# Fitting a minibinder to a helical site on a sigma-70 factor

This site on the RNA polymerase sigma-70 factor of Agaribacter marinus poses a problem of mixed chemistry. Its helices present leucines and other hydrophobic side chains among lysines, arginine, glutamine and aspartate. A binder has to cover the greasy surface without cutting those polar groups off from water and leaving them unpaired.

All structures and outcomes here are computed, not measured.

Target sequence: MDSMDGKLSSNVKHGWASNMEVSPSFEETIAQHHKMLEKIAATFEADSKLQQDLLQEILLSVWQALERFKGECAVKTYVYRVAYNRALNHVAKQSRIALHTEFEDDYSCWQPDPEQHTKGQQQLHQLLFAIRQLPIMQRQLVTLSLDGLSYDDISVITGLSKNNVGVKLSRAKKALRDVLIHNFGEK

Starting 86-residue minibinder: MQKLFNLGIKAVAAKTAKEVKKILKKAIKEAKKEIRKAKKAGDKMFERFAKEAYDAAVAWKNNPKDEDLKGDFWFKLVRAMLHSPP

Predicted starting complex, target first:
Amino acid sequence: MDSMDGKLSSNVKHGWASNMEVSPSFEETIAQHHKMLEKIAATFEADSKLQQDLLQEILLSVWQALERFKGECAVKTYVYRVAYNRALNHVAKQSRIALHTEFEDDYSCWQPDPEQHTKGQQQLHQLLFAIRQLPIMQRQLVTLSLDGLSYDDISVITGLSKNNVGVKLSRAKKALRDVLIHNFGEK
Amino acid sequence: MQKLFNLGIKAVAAKTAKEVKKILKKAIKEAKKEIRKAKKAGDKMFERFAKEAYDAAVAWKNNPKDEDLKGDFWFKLVRAMLHSPP
Repeated sequence: MDSMDGKLSSNVKHGWASNMEVSPSFEETIAQHHKMLEKIAATFEADSKLQQDLLQEILLSVWQALERFKGECAVKTYVYRVAYNRALNHVAKQSRIALHTEFEDDYSCWQPDPEQHTKGQQQLHQLLFAIRQLPIMQRQLVTLSLDGLSYDDISVITGLSKNNVGVKLSRAKKALRDVLIHNFGEK
Repeated sequence: MQKLFNLGIKAVAAKTAKEVKKILKKAIKEAKKEIRKAKKAGDKMFERFAKEAYDAAVAWKNNPKDEDLKGDFWFKLVRAMLHSPP
């Protein structure tokens, strides 16, 4: 049993009936979903350097997870779950780092994005800034909905029952609207 | 899509039903343009979101004092903006 390069040789040797639709390559998955993953990183991290680091962590997590994907849901849904779990862990990690620095009081776990560009880019950045103001669980729910995922998909990704998704998402949408009115509706 | 977003913001900020209707008439025309662009590009997700924003704009225009329709339009507009091409 010489499998010098690991499990892929064993899978081929045993003649897995899996097809590429069930376990697509990392390259194909990234080609299809990279913009989505960038958006997730931007939603959960405002600092450009940390955002780039988060995106790399997400890509690594997706790469590792695709080897374990068994077709229990659509590939896109599985990629969302992996990416959001990494993003949530990132936010939790940043909260612990803030507690261990000279900012031990949590004045602001999240800081405004000061960067300004063209009018259109400014609007997108202000929108992302507003979304980042949401509590982490509401942010997850509303951004999944904003990405067009069904209640069923959101249930799979979050582990919430379908009924709980409906209730919690309604609250998260109201919270987003309030934040957006505050940031865009002024003046 | 930035034109549509700007018109949507103006509609949300409007103080009178008359002004809401006037702005949404323009927003509906812009939403139709975005739907056509999405169809030509084969962008099924953006096409869906642009259509939903269009429908929400029509519904709100027909009932301009309805705060639930205003909120529904606002959410769908945001979603379309996030998925718009560059």

At the start, the binder's helix 1 lies against target Gln123 and Phe184, while its helix 4 covers target Leu127, Leu146 and Leu180. Every mutation is in the binder, and each round starts from the best design so far.

## Round 1: Met81Arg

Met81Arg likely makes a far better binder than the starting design. On helix 4, the methionine only grazes target Leu127. Arginine rests against target Leu124 and Leu127 and hydrogen-bonds to Gln123 and the Gly120 backbone. Its hydrocarbon stem and polar tip seem well matched to this boundary between greasy and polar surface. Arg81 is kept.

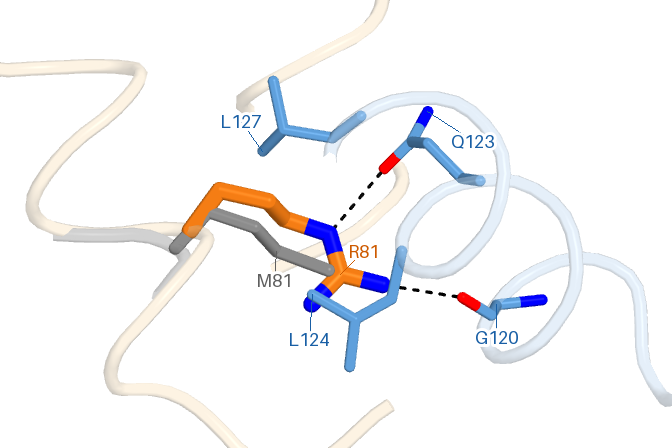
Met81Arg, with the old side chain gray, the new one orange, and target Gly120, Gln123, Leu124 and Leu127 blue. The close-ups each come from a single predicted structure, whose polar contacts are dashed; some don't hold up in repeat predictions, and the text doesn't count them.

## Round 2: Trp74Gln/Arg81Tyr

Next to the best design so far, Trp74Gln/Arg81Tyr is predicted to bind far worse. The variant cannot be placed reliably, so its contacts are unknown. Glutamine replaces a ring lying against target Arg177 and Leu180, and tyrosine probably cannot reproduce Arg81's hydrogen bonds. Either could be responsible, and both are dropped.

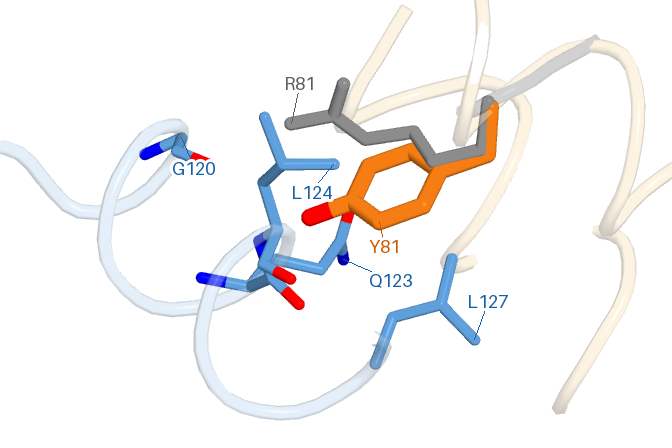
Arg81Tyr, laid onto the earlier design's pose, with target Gly120, Gln123, Leu124 and Leu127.

## Round 3: Phe5Leu/Leu82Thr

Phe5Leu/Leu82Thr is predicted to preserve affinity. On helix 1, Leu5 still touches target Gln123 but trades Phe184 for Leu127. On helix 4, Leu82 nestles against target Leu127, Ile131 and Leu146, whereas threonine only skims the surface. Gains elsewhere, including binder Val12 meeting target Ile181, may compensate. Neither mutation is kept.

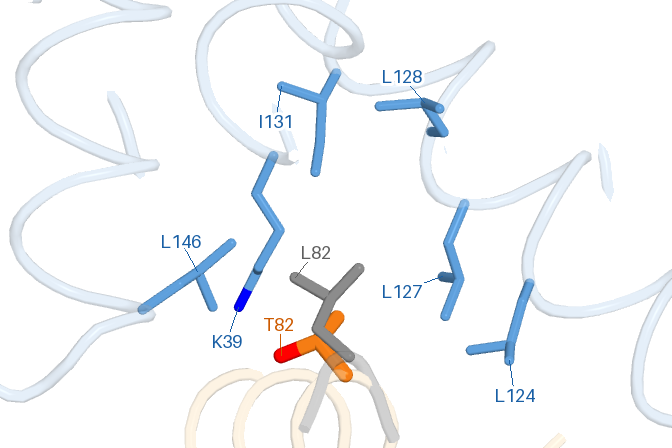
Leu82Thr among target Lys39, Leu124, Leu127, Leu128, Ile131 and Leu146.

## Round 4: Arg48Leu/Val78Phe

The modelled affinity of Arg48Leu/Val78Phe is lower than that of the best design so far. Position 48, on helix 3, loses a glancing contact with target Gly148. Phe78 keeps valine's target partners, Leu127, Leu146 and Leu180, and adds Ile131 and Leu176, but binder Leu82 loses Ile131. The ring may crowd its neighbours, though its effect is not isolated. The pair is discarded.

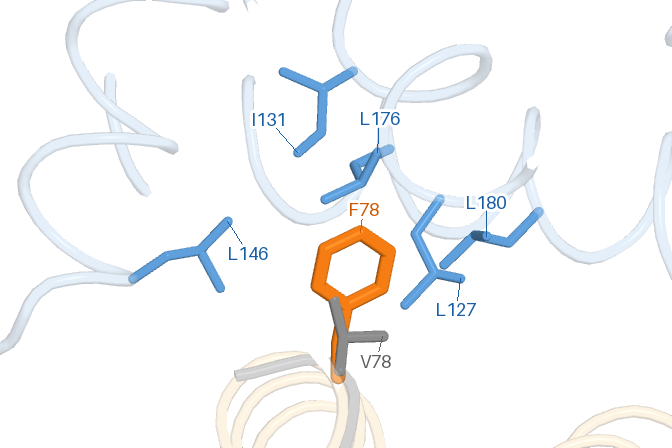
Val78Phe with target Leu127, Ile131, Leu146, Leu176 and Leu180.

## Round 5: Gln2Val/His83Asn

For Gln2Val/His83Asn, the computed change in binding is an increase. Position 2, on helix 1, leaves target Lys119 and Gly120 to lie against Gln123, hydrogen-bonding to it through the binder backbone. On helix 4, Asn83 keeps histidine's hydrogen bond to target Lys39 and exchanges the one to Asp147 for one to the Leu146 backbone. Either rearrangement could seat the binder better, and both are carried forward.

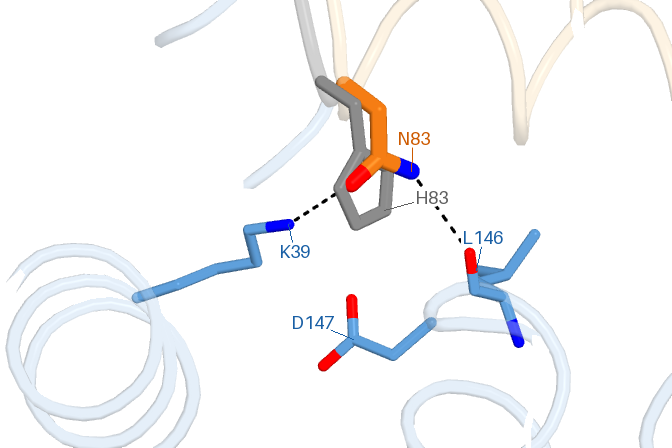
His83Asn beside target Lys39, Leu146 and Asp147.

## Round 6: Asn6Asp/Ile9Thr

Compared with the best design so far, Asn6Asp/Ile9Thr produces about equivalent predicted binding. Asp6 retains the hydrogen bond to target Gln123 and adds a salt bridge to Lys119, while Thr9, like isoleucine, touches target Phe184. The new charge pair may only offset packing lost elsewhere on helix 1. Neither mutation is retained.

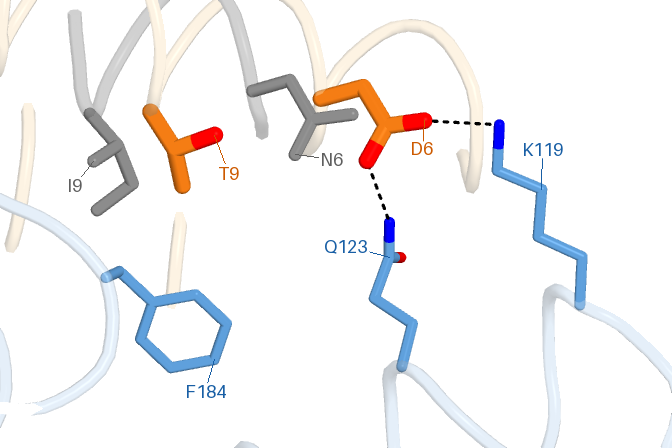
Asn6Asp/Ile9Thr with target Lys119, Gln123 and Phe184.

## Round 7: Phe5Glu/Lys70Asp

Phe5Glu/Lys70Asp likely makes a far poorer binder, and no dependable model of the complex emerges. Lys70, on helix 4, sits close to target Arg177, so an acid there looks electrostatically reasonable. Suspicion falls more on putting a charge where Phe5 meets target Gln123 and Phe184, but the pair cannot establish that. Both are dropped.

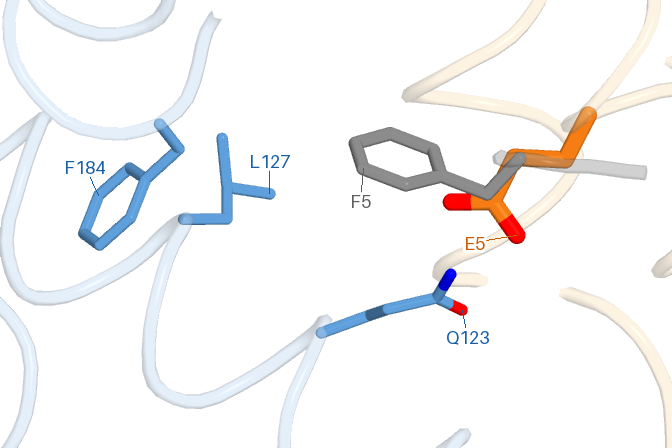
Phe5Glu with target Gln123, Leu127 and Phe184.

## Round 8: Val2Lys/Val78Ser

Next to the best design so far, Val2Lys/Val78Ser is expected to bind far worse. Lys2 preserves the backbone hydrogen bond to target Gln123. Ser78, however, scarcely reaches target Leu127 and Leu180 and no longer meets Leu146. A small hydroxyl side chain among leucines is the likelier culprit, although lysine may contribute. Both valines stay.

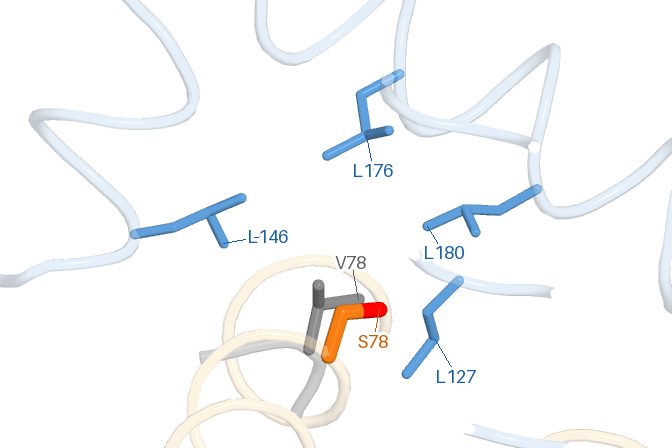
Val78Ser facing target Leu127, Leu146, Leu176 and Leu180.

## Round 9: Phe75Gly

Phe75Gly is predicted to lower affinity sharply. The ring, on helix 4, spans target Ser145, Leu146 and Lys173, while glycine merely brushes Leu146. Binder Val78, Leu82 and Asn83 lose contacts too. The phenylalanine probably helps seat this whole stretch, and glycine may also destabilize the helix. Phe75 stays.

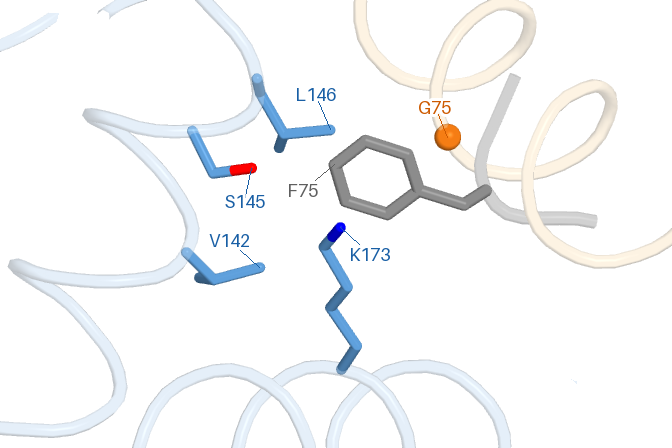
Phe75Gly with target Val142, Ser145, Leu146 and Lys173.

## Round 10: Trp74Leu/Arg79Ala

The modelled affinity of Trp74Leu/Arg79Ala is higher than that of the best design so far. Both smaller side chains keep their target partners: Arg177 and Leu180 for position 74, Leu146 for position 79. Binder Phe49 now reaches target Asp147 and Gly148, and binder Phe75 reaches target Val142. Trimming helix 4 may let the binder settle more comfortably, though neither mutation can be credited alone. Both are kept.

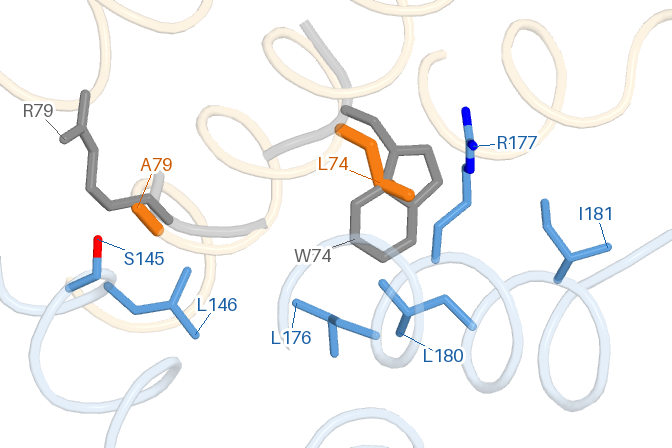
Trp74Leu/Arg79Ala with target Ser145, Leu146, Leu176, Arg177, Leu180 and Ile181.

## Round 11: Phe49Asp/Phe75Asp

For Phe49Asp/Phe75Asp, the computed change in binding is a decrease. Position 49, on helix 3, lets go of target Asp147 and Gly148. Asp75 forms a salt bridge with target Lys173 but gives up Val142 and Ser145. Charge pairing apparently does not repay the loss of the two rings, and the variant is set aside.

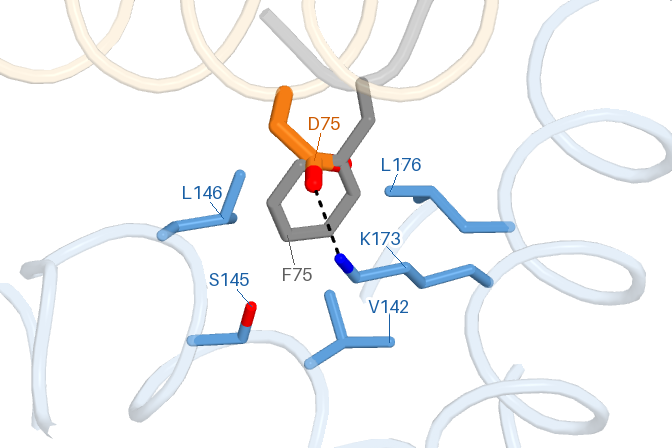
Phe75Asp with target Val142, Ser145, Leu146, Lys173 and Leu176.

## Round 12: Ala79Glu

Compared with the best design so far, Ala79Glu produces looser predicted binding. Glutamate still touches target Leu146, but binder Phe49 loses target Asp147 and Gly148. Those contacts were also absent just before Arg79 was replaced, so a long, charged side chain may sit less easily here than alanine. Ala79 stays.

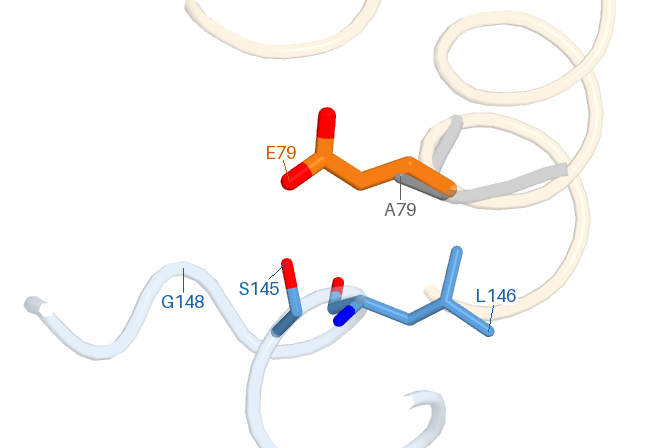
Ala79Glu near target Ser145, Leu146 and Gly148.

## Round 13: Asn6Ser/Arg48Ile

Asn6Ser/Arg48Ile is likely on par with the best design so far. Serine takes over the hydrogen bond to target Gln123, and position 48 has no lasting target contact before or after. The interface is essentially unchanged, and neither mutation is adopted.

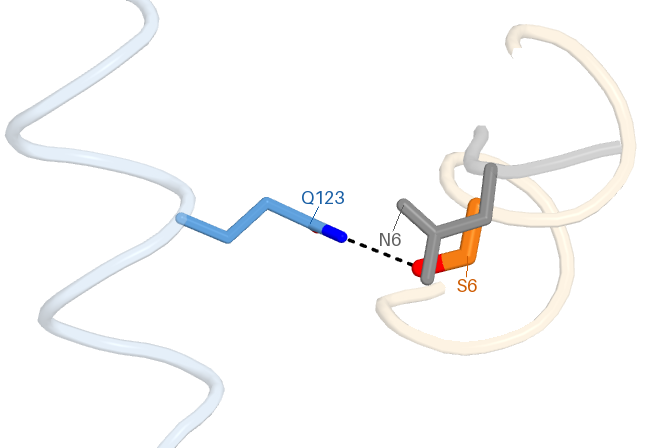
Asn6Ser beside target Gln123.

## Round 14: Lys10Arg/Glu67Gln

Next to the best design so far, Lys10Arg/Glu67Gln is predicted to bind about equally well. Neither residue at position 10, on helix 1, engages the target consistently. On helix 4, glutamine reduces Glu67's salt bridge with target Arg177 to a faint contact, suggesting that the bridge contributes little. The pair is not kept.

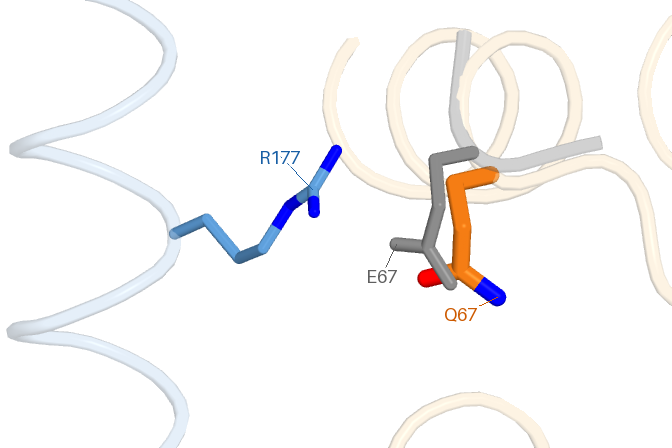
Glu67Gln beside target Arg177.

## Round 15: Lys70Glu

Lys70Glu is predicted to leave affinity about the same. It replaces a like charge near target Arg177 with a salt bridge, but binder Glu67 loses its own bridge to that arginine. Merely exchanging partners would explain the lack of gain. Lys70 stays.

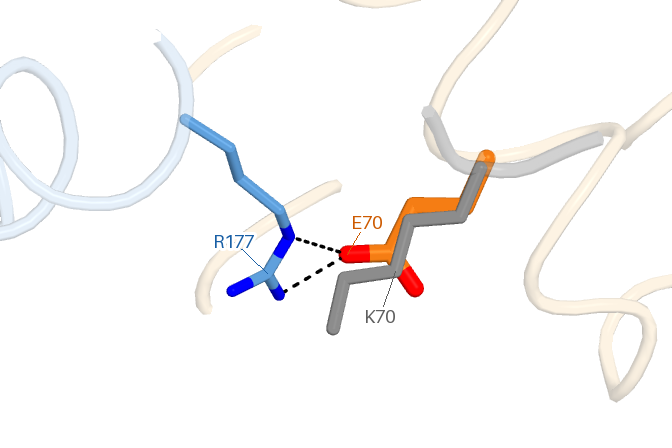
Lys70Glu beside target Arg177.

## What this target wants from a binder

The best design overall carries Gln2Val/Trp74Leu/Arg79Ala/Met81Arg/His83Asn. Its interface is modelled with confidence, and it is predicted to bind far better than the start.

Final sequence: MVKLFNLGIKAVAAKTAKEVKKILKKAIKEAKKEIRKAKKAGDKMFERFAKEAYDAAVAWKNNPKDEDLKGDFLFKLVAARLNSPP

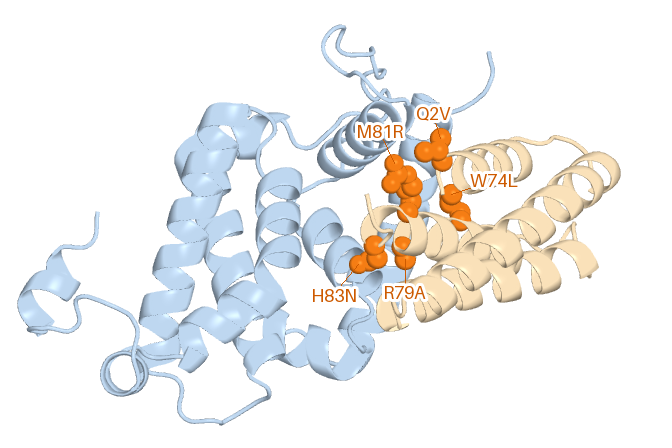
The final complex, with the target pale blue, the binder pale orange and side chains that differ from the start as orange spheres.

The predictions favor a hydrophobic face on binder helix 4, with Phe75 against target Val142 and Leu146, and medium-sized aliphatic residues at 74 and 78. Leu82 extends that face, though threonine is tolerated alongside Phe5Leu. They also favor a small residue at 79 and, most clearly, arginine at 81, reaching target Gly120 and Gln123. Val2 and Asn83 are supported as a pair. On helix 1, position 5 appears to suit a hydrophobic side chain, and position 6 accepts several short hydrogen-bonding ones.

The predictions argue against removing the ring at 75 or placing glutamate at 79. Less certainly, because the evidence comes from paired mutations, they disfavor serine or phenylalanine at 78 and an acid at 5. Extra salt bridges bring no evident predicted gain and look like poor substitutes for well-fitted packing.